Client: How does a nanobody grip a mostly helical surface where charged and polar side chains surround small hydrophobic patches? That is the problem posed by this DUF3263 domain-containing protein from Actinomycetota.

Target sequence: MSYPQDFAAAAEASGIDVRAQQILDFEREWWRYAGAKEQAVKEQFDLSPTRYYQLLNRVIDDEAALAYDPMLVKRLRRLRAARQRQRAENRLGADAR

Starting nanobody, numbered sequentially along the chain: QVQLVESGGGLVQPGGSLRLSCAASGSTSNIASMGWYRQAPGEQRESVASMVRGGLAAYADSVKGRFTISRDNAKNTVALQMNSLKPEDTAVYYCHAWDVNRDSERDYWGQGTQVTVSS

Modelled complex:
């Protein structure tokens, strides 16, 4: 029996996959946990920051996620774009050296 | 290398209740979440509920307020309390474990337990 490897197929069949929903709900409410976001990610999901953001990126590109919480998803997409721009600027600075 | 065993399915009348249980064994240290999916005949499998290691739960809109997921981390078990059951809840229910680590991602599934809500 074949299962979706990403959240899109499950979301179409039943709305958003509950795992994607959990990540979005955490993004809305993580500030309520003690400590920094990376610590809350470790405590709740037991994931490295790198792994967590890989999953978050998949989630926010899913149409079901946009339907679930459009304002949050649009904000998260803008934050990703800003972060990508900052990394590009850092590489250009390193290359000039 | 994670084995999942479900129990608790059965036949129940509309408005009734059932409690599903699932025990996980094997290499469980990297399981990020455990939960339940269901599949009715001719339908795609859909997510029902999930709970991460830290206790954050999520529910499909169709079951919110009627179903409650719980975990016992010491026993590596997850349960689904299903109240106010409807004929639309009729499906095979699968226990699911999501093993996510730095380099890989793996889904583990139980064999499924039938839930039938007769109208």
């Amino acid at each position: 029996m074949s299962y979706p490897q990403d959240f899109a197929a499950a979301a179409e069949a039943s709305g958003i996959d509950v795992r994607a929903q959990q990540i979005l709900d955490f993004e809305r409410e993580w500030w309520r946990y003690a400590g920094a976001k990376e610590q809350a990610v470790k405590e709740q999901f037991d994931l490295s920051p790198t792994r967590y953001y890989q999953l978050l990126n998949r989630v926010i590109d899913d149409e079901a996620a946009l339907a679930y919480d459009p304002m949050l998803v649009k904000r998260l997409r803008r934050l990703r774009a800003a972060r990508q721009r900052q990394r590009a600027e850092n590489r250009l600075g390193a290359d000039a050296r | 290398q994670v084995q999942l065993v479900e129990s608790g399915g059965g036949l129940v009348q509309p408005g009734g209740s059932l409690r599903l249980s699932c025990a996980a064994s094997g290499s469980t240290s990297n399981i990020a979440s455990m939960g339940w999916y269901r599949q009715a005949p001719g339908e795609q499998r859909e997510s029902v509920a999930s709970m991460v290691r830290g206790g954050l739960a999520a529910y499909a809109d169709s079951v919110k307020g009627r179903f409650t997921i719980s975990r016992d981390n010491a026993k590596n078990t997850v349960a689904l309390q299903m109240n106010s059951l409807k004929p639309e809840d009729t499906a095979v229910y699968y226990c699911h474990a999501w093993d996510v680590n730095r380099d890989s991602e793996r889904d583990y599934w139980g064999q499924g337990t039938q839930v039938t809500v007769s109208s």

Consultant: All structures and binding effects discussed here are computed, not measured. Initially, the binder's framework meets target D17 and V18, its CDR2 lies along Q22 and Q44 through D46, and its CDR3 reaches R19, L47, R51, L55 and R58.

Client: Does S29G/L56Q/Y59N make binding stronger or weaker?

Consultant: Weaker, by prediction, so the parent sequence stays. Binder G29 grazes target D46, Q56 adds a hydrogen bond to the backbone of target Q22, and N59 keeps the backbone bond to Q21. These contacts don't explain the decline, and no single mutation can be blamed.

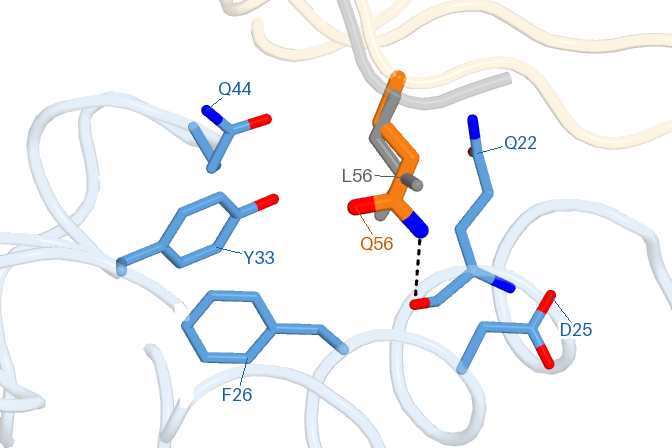
L56Q near target Q22, F26 and Q44, with the old side chain gray, the new one orange and target residues blue. These views use one predicted model apiece and draw its polar contacts as dashes; the description keeps to bonds found in a majority of the models.

Client: How would G54N change the interaction?

Consultant: It is predicted to weaken it greatly, leaving no reliable pose. Binder G54 in CDR2 hydrogen-bonds to target Q44, backbone to backbone. That close approach may need glycine's small size or flexibility.

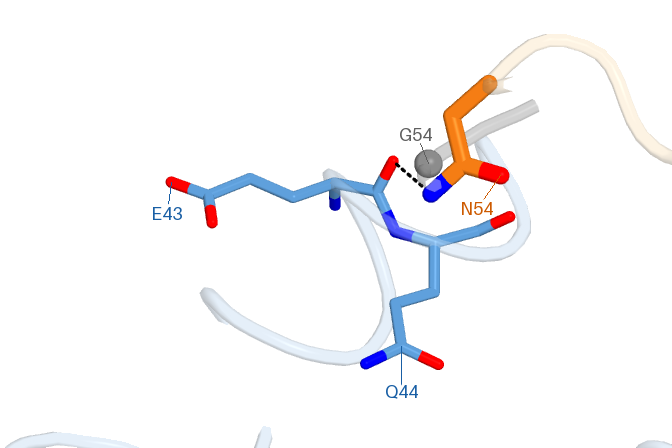
G54N beside target E43 and Q44.

Client: Rate R53K as a modification.

Consultant: Beneficial, the prediction says, and it becomes the parent sequence. Lysine retains arginine's packing and salt bridge with target D46 and adds a backbone bond to Q44, though binder W98 loses target F7. The slimmer cation may let CDR2 settle closer.

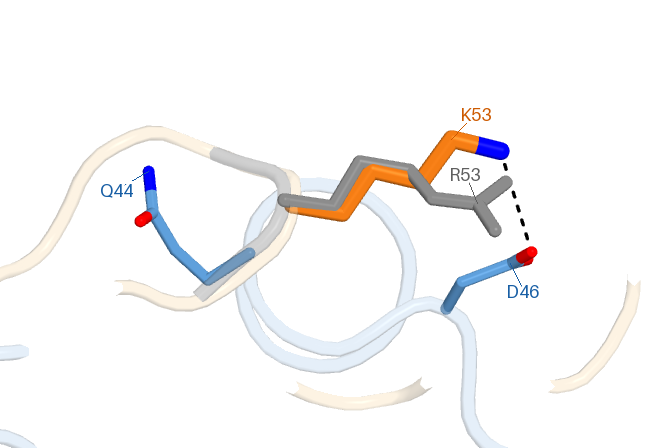
R53K with target Q44 and D46.

Client: Stronger or weaker with R102P?

Consultant: Weaker, as modelled. Binder R102 only brushes target R51, but with proline there, CDR3 neighbors N101 and S104 lose their backbone bonds to R51, and V100 its packing against it. Proline probably bends the loop away.

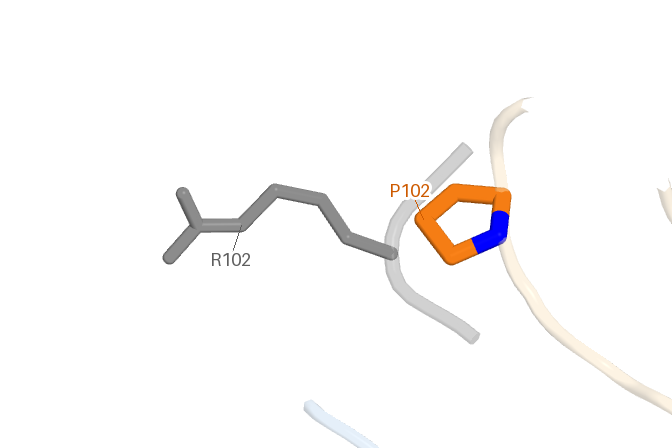
R102P, with no target residue near enough to draw.

Client: What would S33G/Y59R/V100S do?

Consultant: Probably little to predicted binding, so the parent sequence stays, although the pose differs. Binder position 33 loses its faint contact with target R19 and Q22, position 100 leaves L47 and R51, and position 59 trades its backbone bond to Q21 for packing against E12. A different arrangement says little about each mutation separately.

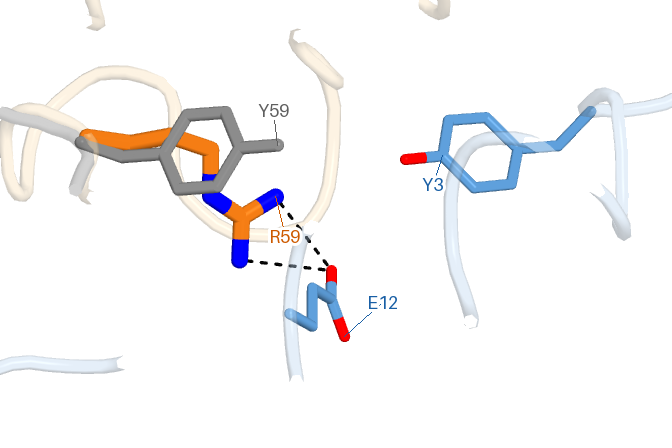
Y59R near target Y3 and E12, with the old binder laid onto the new pose.

Client: How do you rate L56V?

Consultant: Harmful, by prediction. In the parent sequence, binder L56 rests against target Q22 and F26, and its backbone bonds to Q22 and Q44. Valine keeps only the Q22 bond, and binder G54 also loses a bond to Q44. The shorter, branched side chain seems unable to reach the aromatic patch.

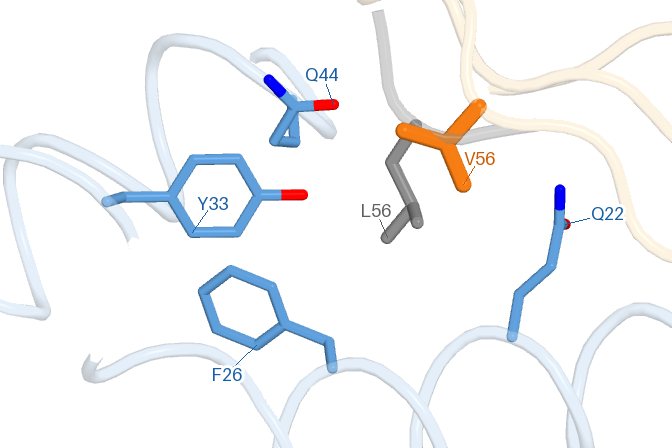
L56V among target Q22, F26, Y33 and Q44.

Client: Is V100L stronger or weaker?

Consultant: Neither; predicted binding is about equal, and valine stays. At this CDR3 position, valine lies against target L47 and R51, leucine against L47 alone. The extra bulk apparently buys nothing.

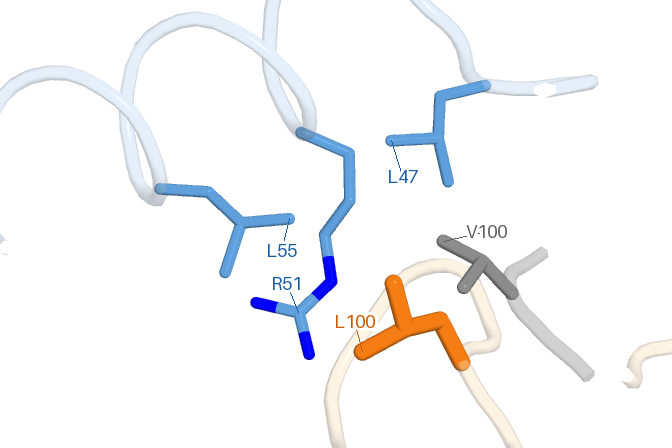
V100L near target L47, R51 and L55.

Client: How would M51Y affect the interaction?

Consultant: It would weaken it sharply in the model, with no dependable pose. Binder M51 hardly meets target Q22, so lost contact explains little. A bulky ring may disturb the base of CDR2.

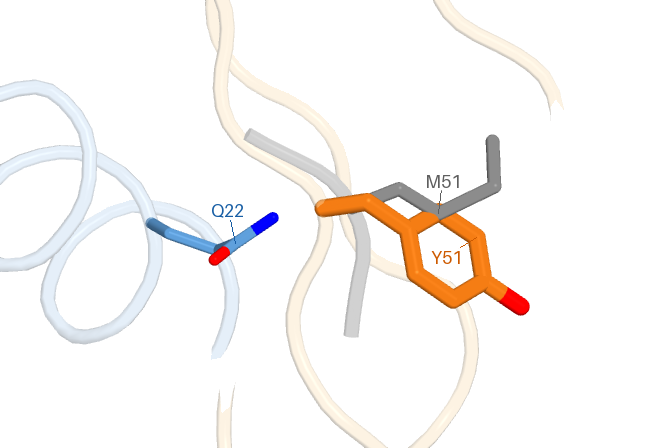
M51Y near target Q22, with the variant laid onto the earlier pose.

Client: Your rating for V52L/N101Q/D107Q?

Consultant: Beneficial, as computed, making it the new parent sequence. Binder L52 covers target Q22, Q44 and F45 as valine does, and Q101 keeps the backbone bond to R51. Q107 gives up aspartate's salt bridge and only skims target R19. Leucine may fill its patch better, but no mutation is isolated here.

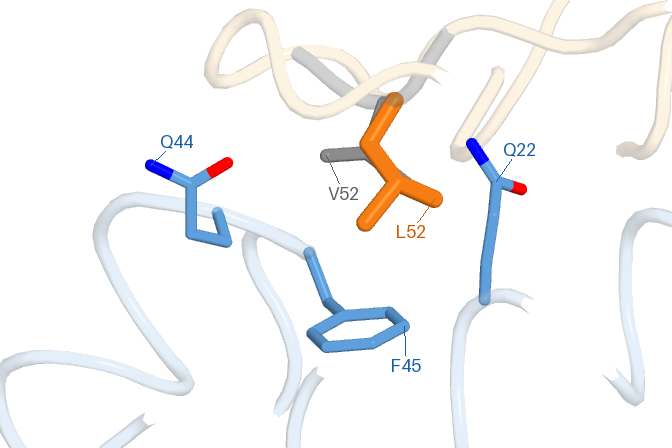
V52L against target Q22, Q44 and F45.

Client: Stronger or weaker for R102E?

Consultant: About equal, by prediction, so arginine stays. Glutamate replaces a glancing contact with target R51 by a hydrogen bond to target S48, while binder G54 loses a bond to Q44. Charge at this position seems to matter little.

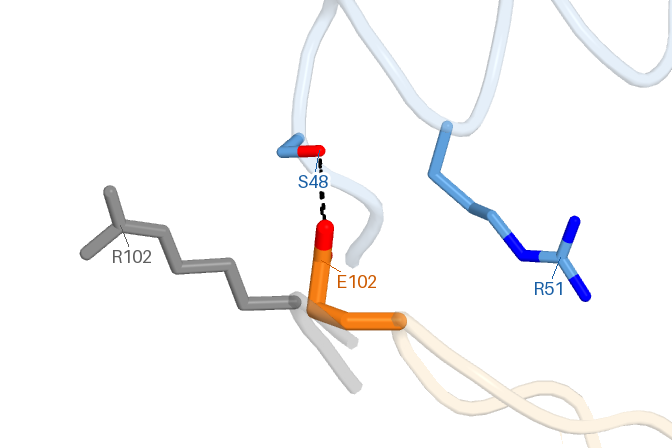
R102E near target S48 and R51.

Client: How would S50G change things?

Consultant: It is expected to strengthen binding, and it joins the parent sequence. Glycine gives up serine's packing on target V18 and side-chain bond to Q22, keeping the backbone bond. Binder L56 loses its backbone bond to Q22, and A58 its packing there, but binder S33 now hydrogen-bonds to Q22 and Q107 to R19. Removing the side chain may give those polar groups room to pair differently.

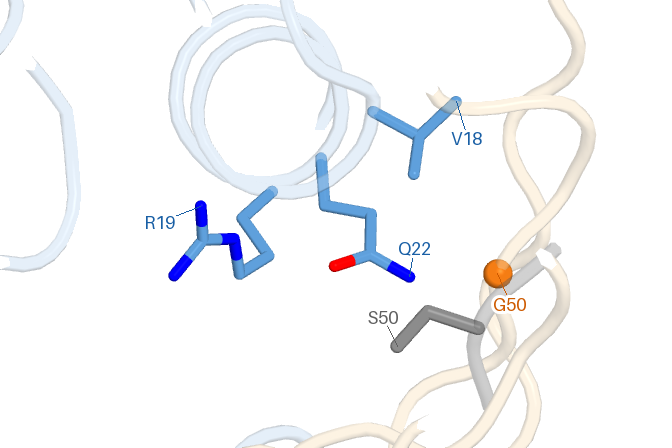
S50G beside target V18, R19 and Q22.

Client: Rate L56P.

Consultant: Very harmful, in the prediction. Binder L56 now nestles against target Q22, D25, F26 and Y33, with a backbone bond to Q44. Proline, lacking a backbone NH, merely rests on Q44. Binder L52 and K53 lose their hold on Q44, and K53 its packing on D46, suggesting a distorted CDR2.

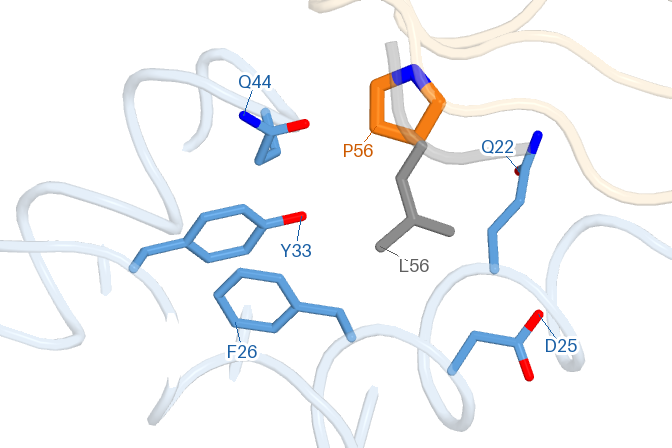
L56P among target Q22, D25, F26, Y33 and Q44.

Client: Is A57Y stronger or weaker?

Consultant: Much weaker, as modelled, with no trustworthy pose. Binder A57 in CDR2 only grazes target D25. That doesn't explain the loss, though tyrosine may crowd the loop.

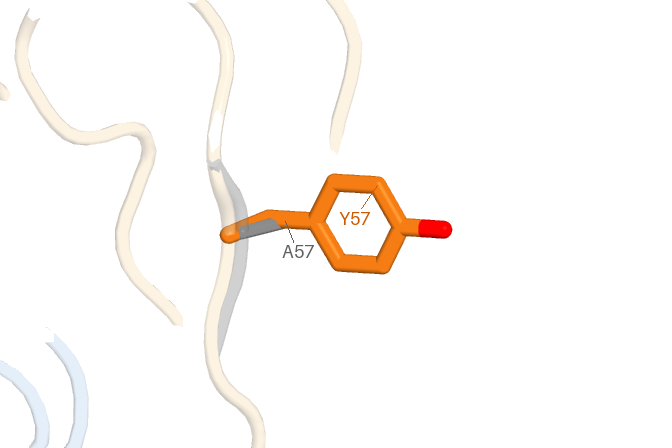
A57Y laid onto the earlier pose, with no target residue near enough to draw.

Client: What would L52E/H96Y/R102Q do to the interaction?

Consultant: The prediction is a severe weakening, without a credible pose. In the parent sequence, binder L52 covers target Q22, Q44 and F45, H96 lies against R19, and R102's backbone bonds to R51. Burying a carboxylate by F45 is a plausible cost, but the other mutations may contribute.

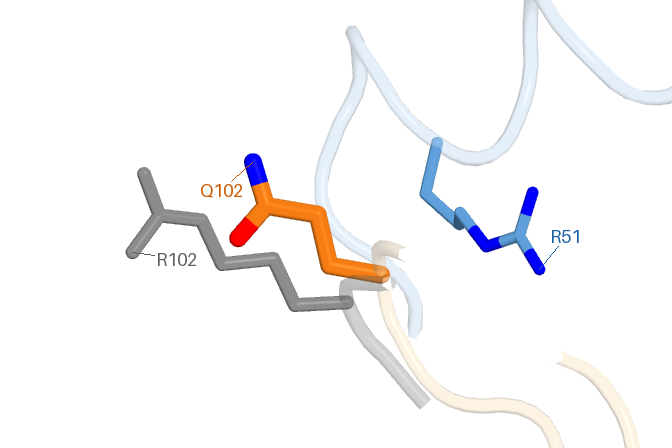
R102Q near target R51, with the variant laid onto the earlier pose.

Client: How does S33D rate?

Consultant: Very harmful, by prediction; no convincing pose emerges. Binder S33 in CDR1 hydrogen-bonds to target Q22. Although target R19 is nearby, a larger, charged group probably fits poorly here.

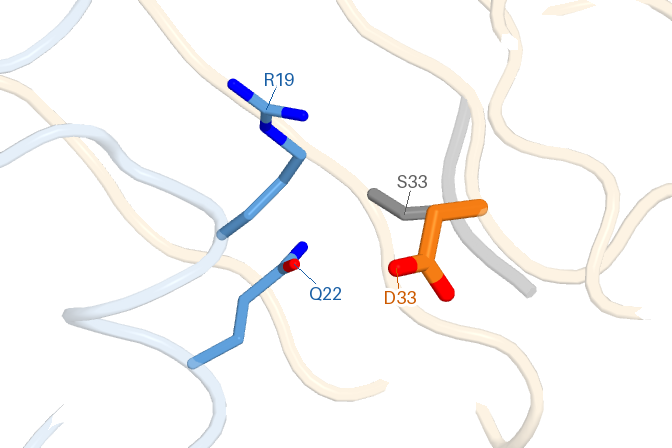
S33D near target R19 and Q22, with the variant laid onto the earlier pose.

Client: Stronger or weaker with L52N?

Consultant: Far weaker, as computed, again without a reliable pose. Asparagine is close to leucine in size but polar, so the patch formed by target Q22, Q44 and F45 appears to need a hydrophobic partner.

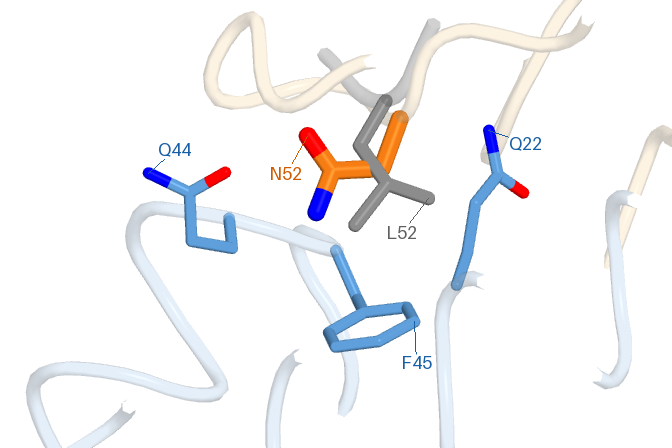
L52N by target Q22, Q44 and F45, with the variant laid onto the earlier pose.

Client: How would G55D change the interaction?

Consultant: It is predicted to weaken it greatly. Binder G55 lightly touches target Q44, whereas aspartate makes no lasting contact. The pose shifts and binder G54 loses a bond to Q44, so this turn probably depends on glycine's flexibility.

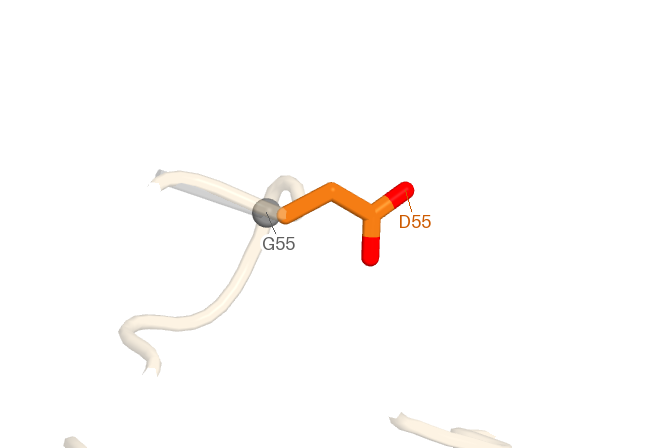
G55D, with the old binder laid onto the new pose and no target residue near enough to draw.

Client: Which design comes out best overall?

Consultant: The one carrying S50G/V52L/R53K/N101Q/D107Q. Its predicted binding is far better than the starting nanobody's, with a confidently modelled interface.

Its sequence: QVQLVESGGGLVQPGGSLRLSCAASGSTSNIASMGWYRQAPGEQRESVAGMLKGGLAAYADSVKGRFTISRDNAKNTVALQMNSLKPEDTAVYYCHAWDVQRDSERQYWGQGTQVTVSS

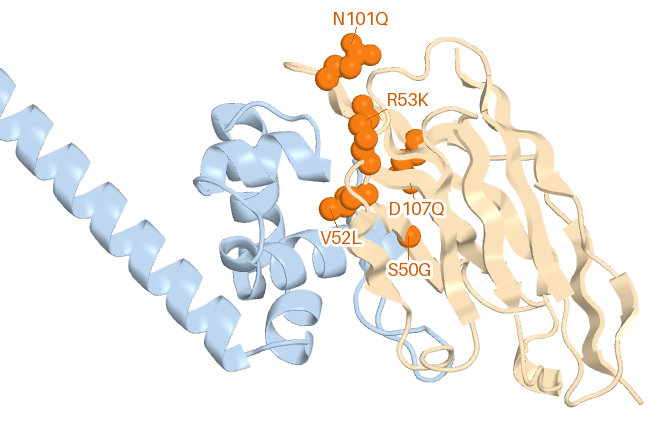
The final complex, with the target pale blue, the binder pale orange and side chains changed from the start as orange spheres.

Client: What does this target want from a binder?

Consultant: The predictions favor a closely fitting CDR2: glycine at 50, a hydrophobic side chain at 52 against target F45, lysine at 53 for target D46, glycines at 54 and 55 beside Q44, and leucine at 56 reaching F26 and Y33. A small, neutral serine at binder position 33 suits target Q22.

In CDR3, the favored design sets W98 against target R19 and L55, valine at 100 against L47, backbone bonds on R51, and E105 opposite R58. Framework Y37, E46 and S47 hold target S14 and D17 through R19, though these positions go unvaried. A salt bridge from binder 107 to R19 appears dispensable.

The predictions argue against proline at binder positions 56 and 102, valine at 56, polar groups at 52, aspartate at 33, bulky rings at 51 and 57, and replacing the glycines at 54 and 55.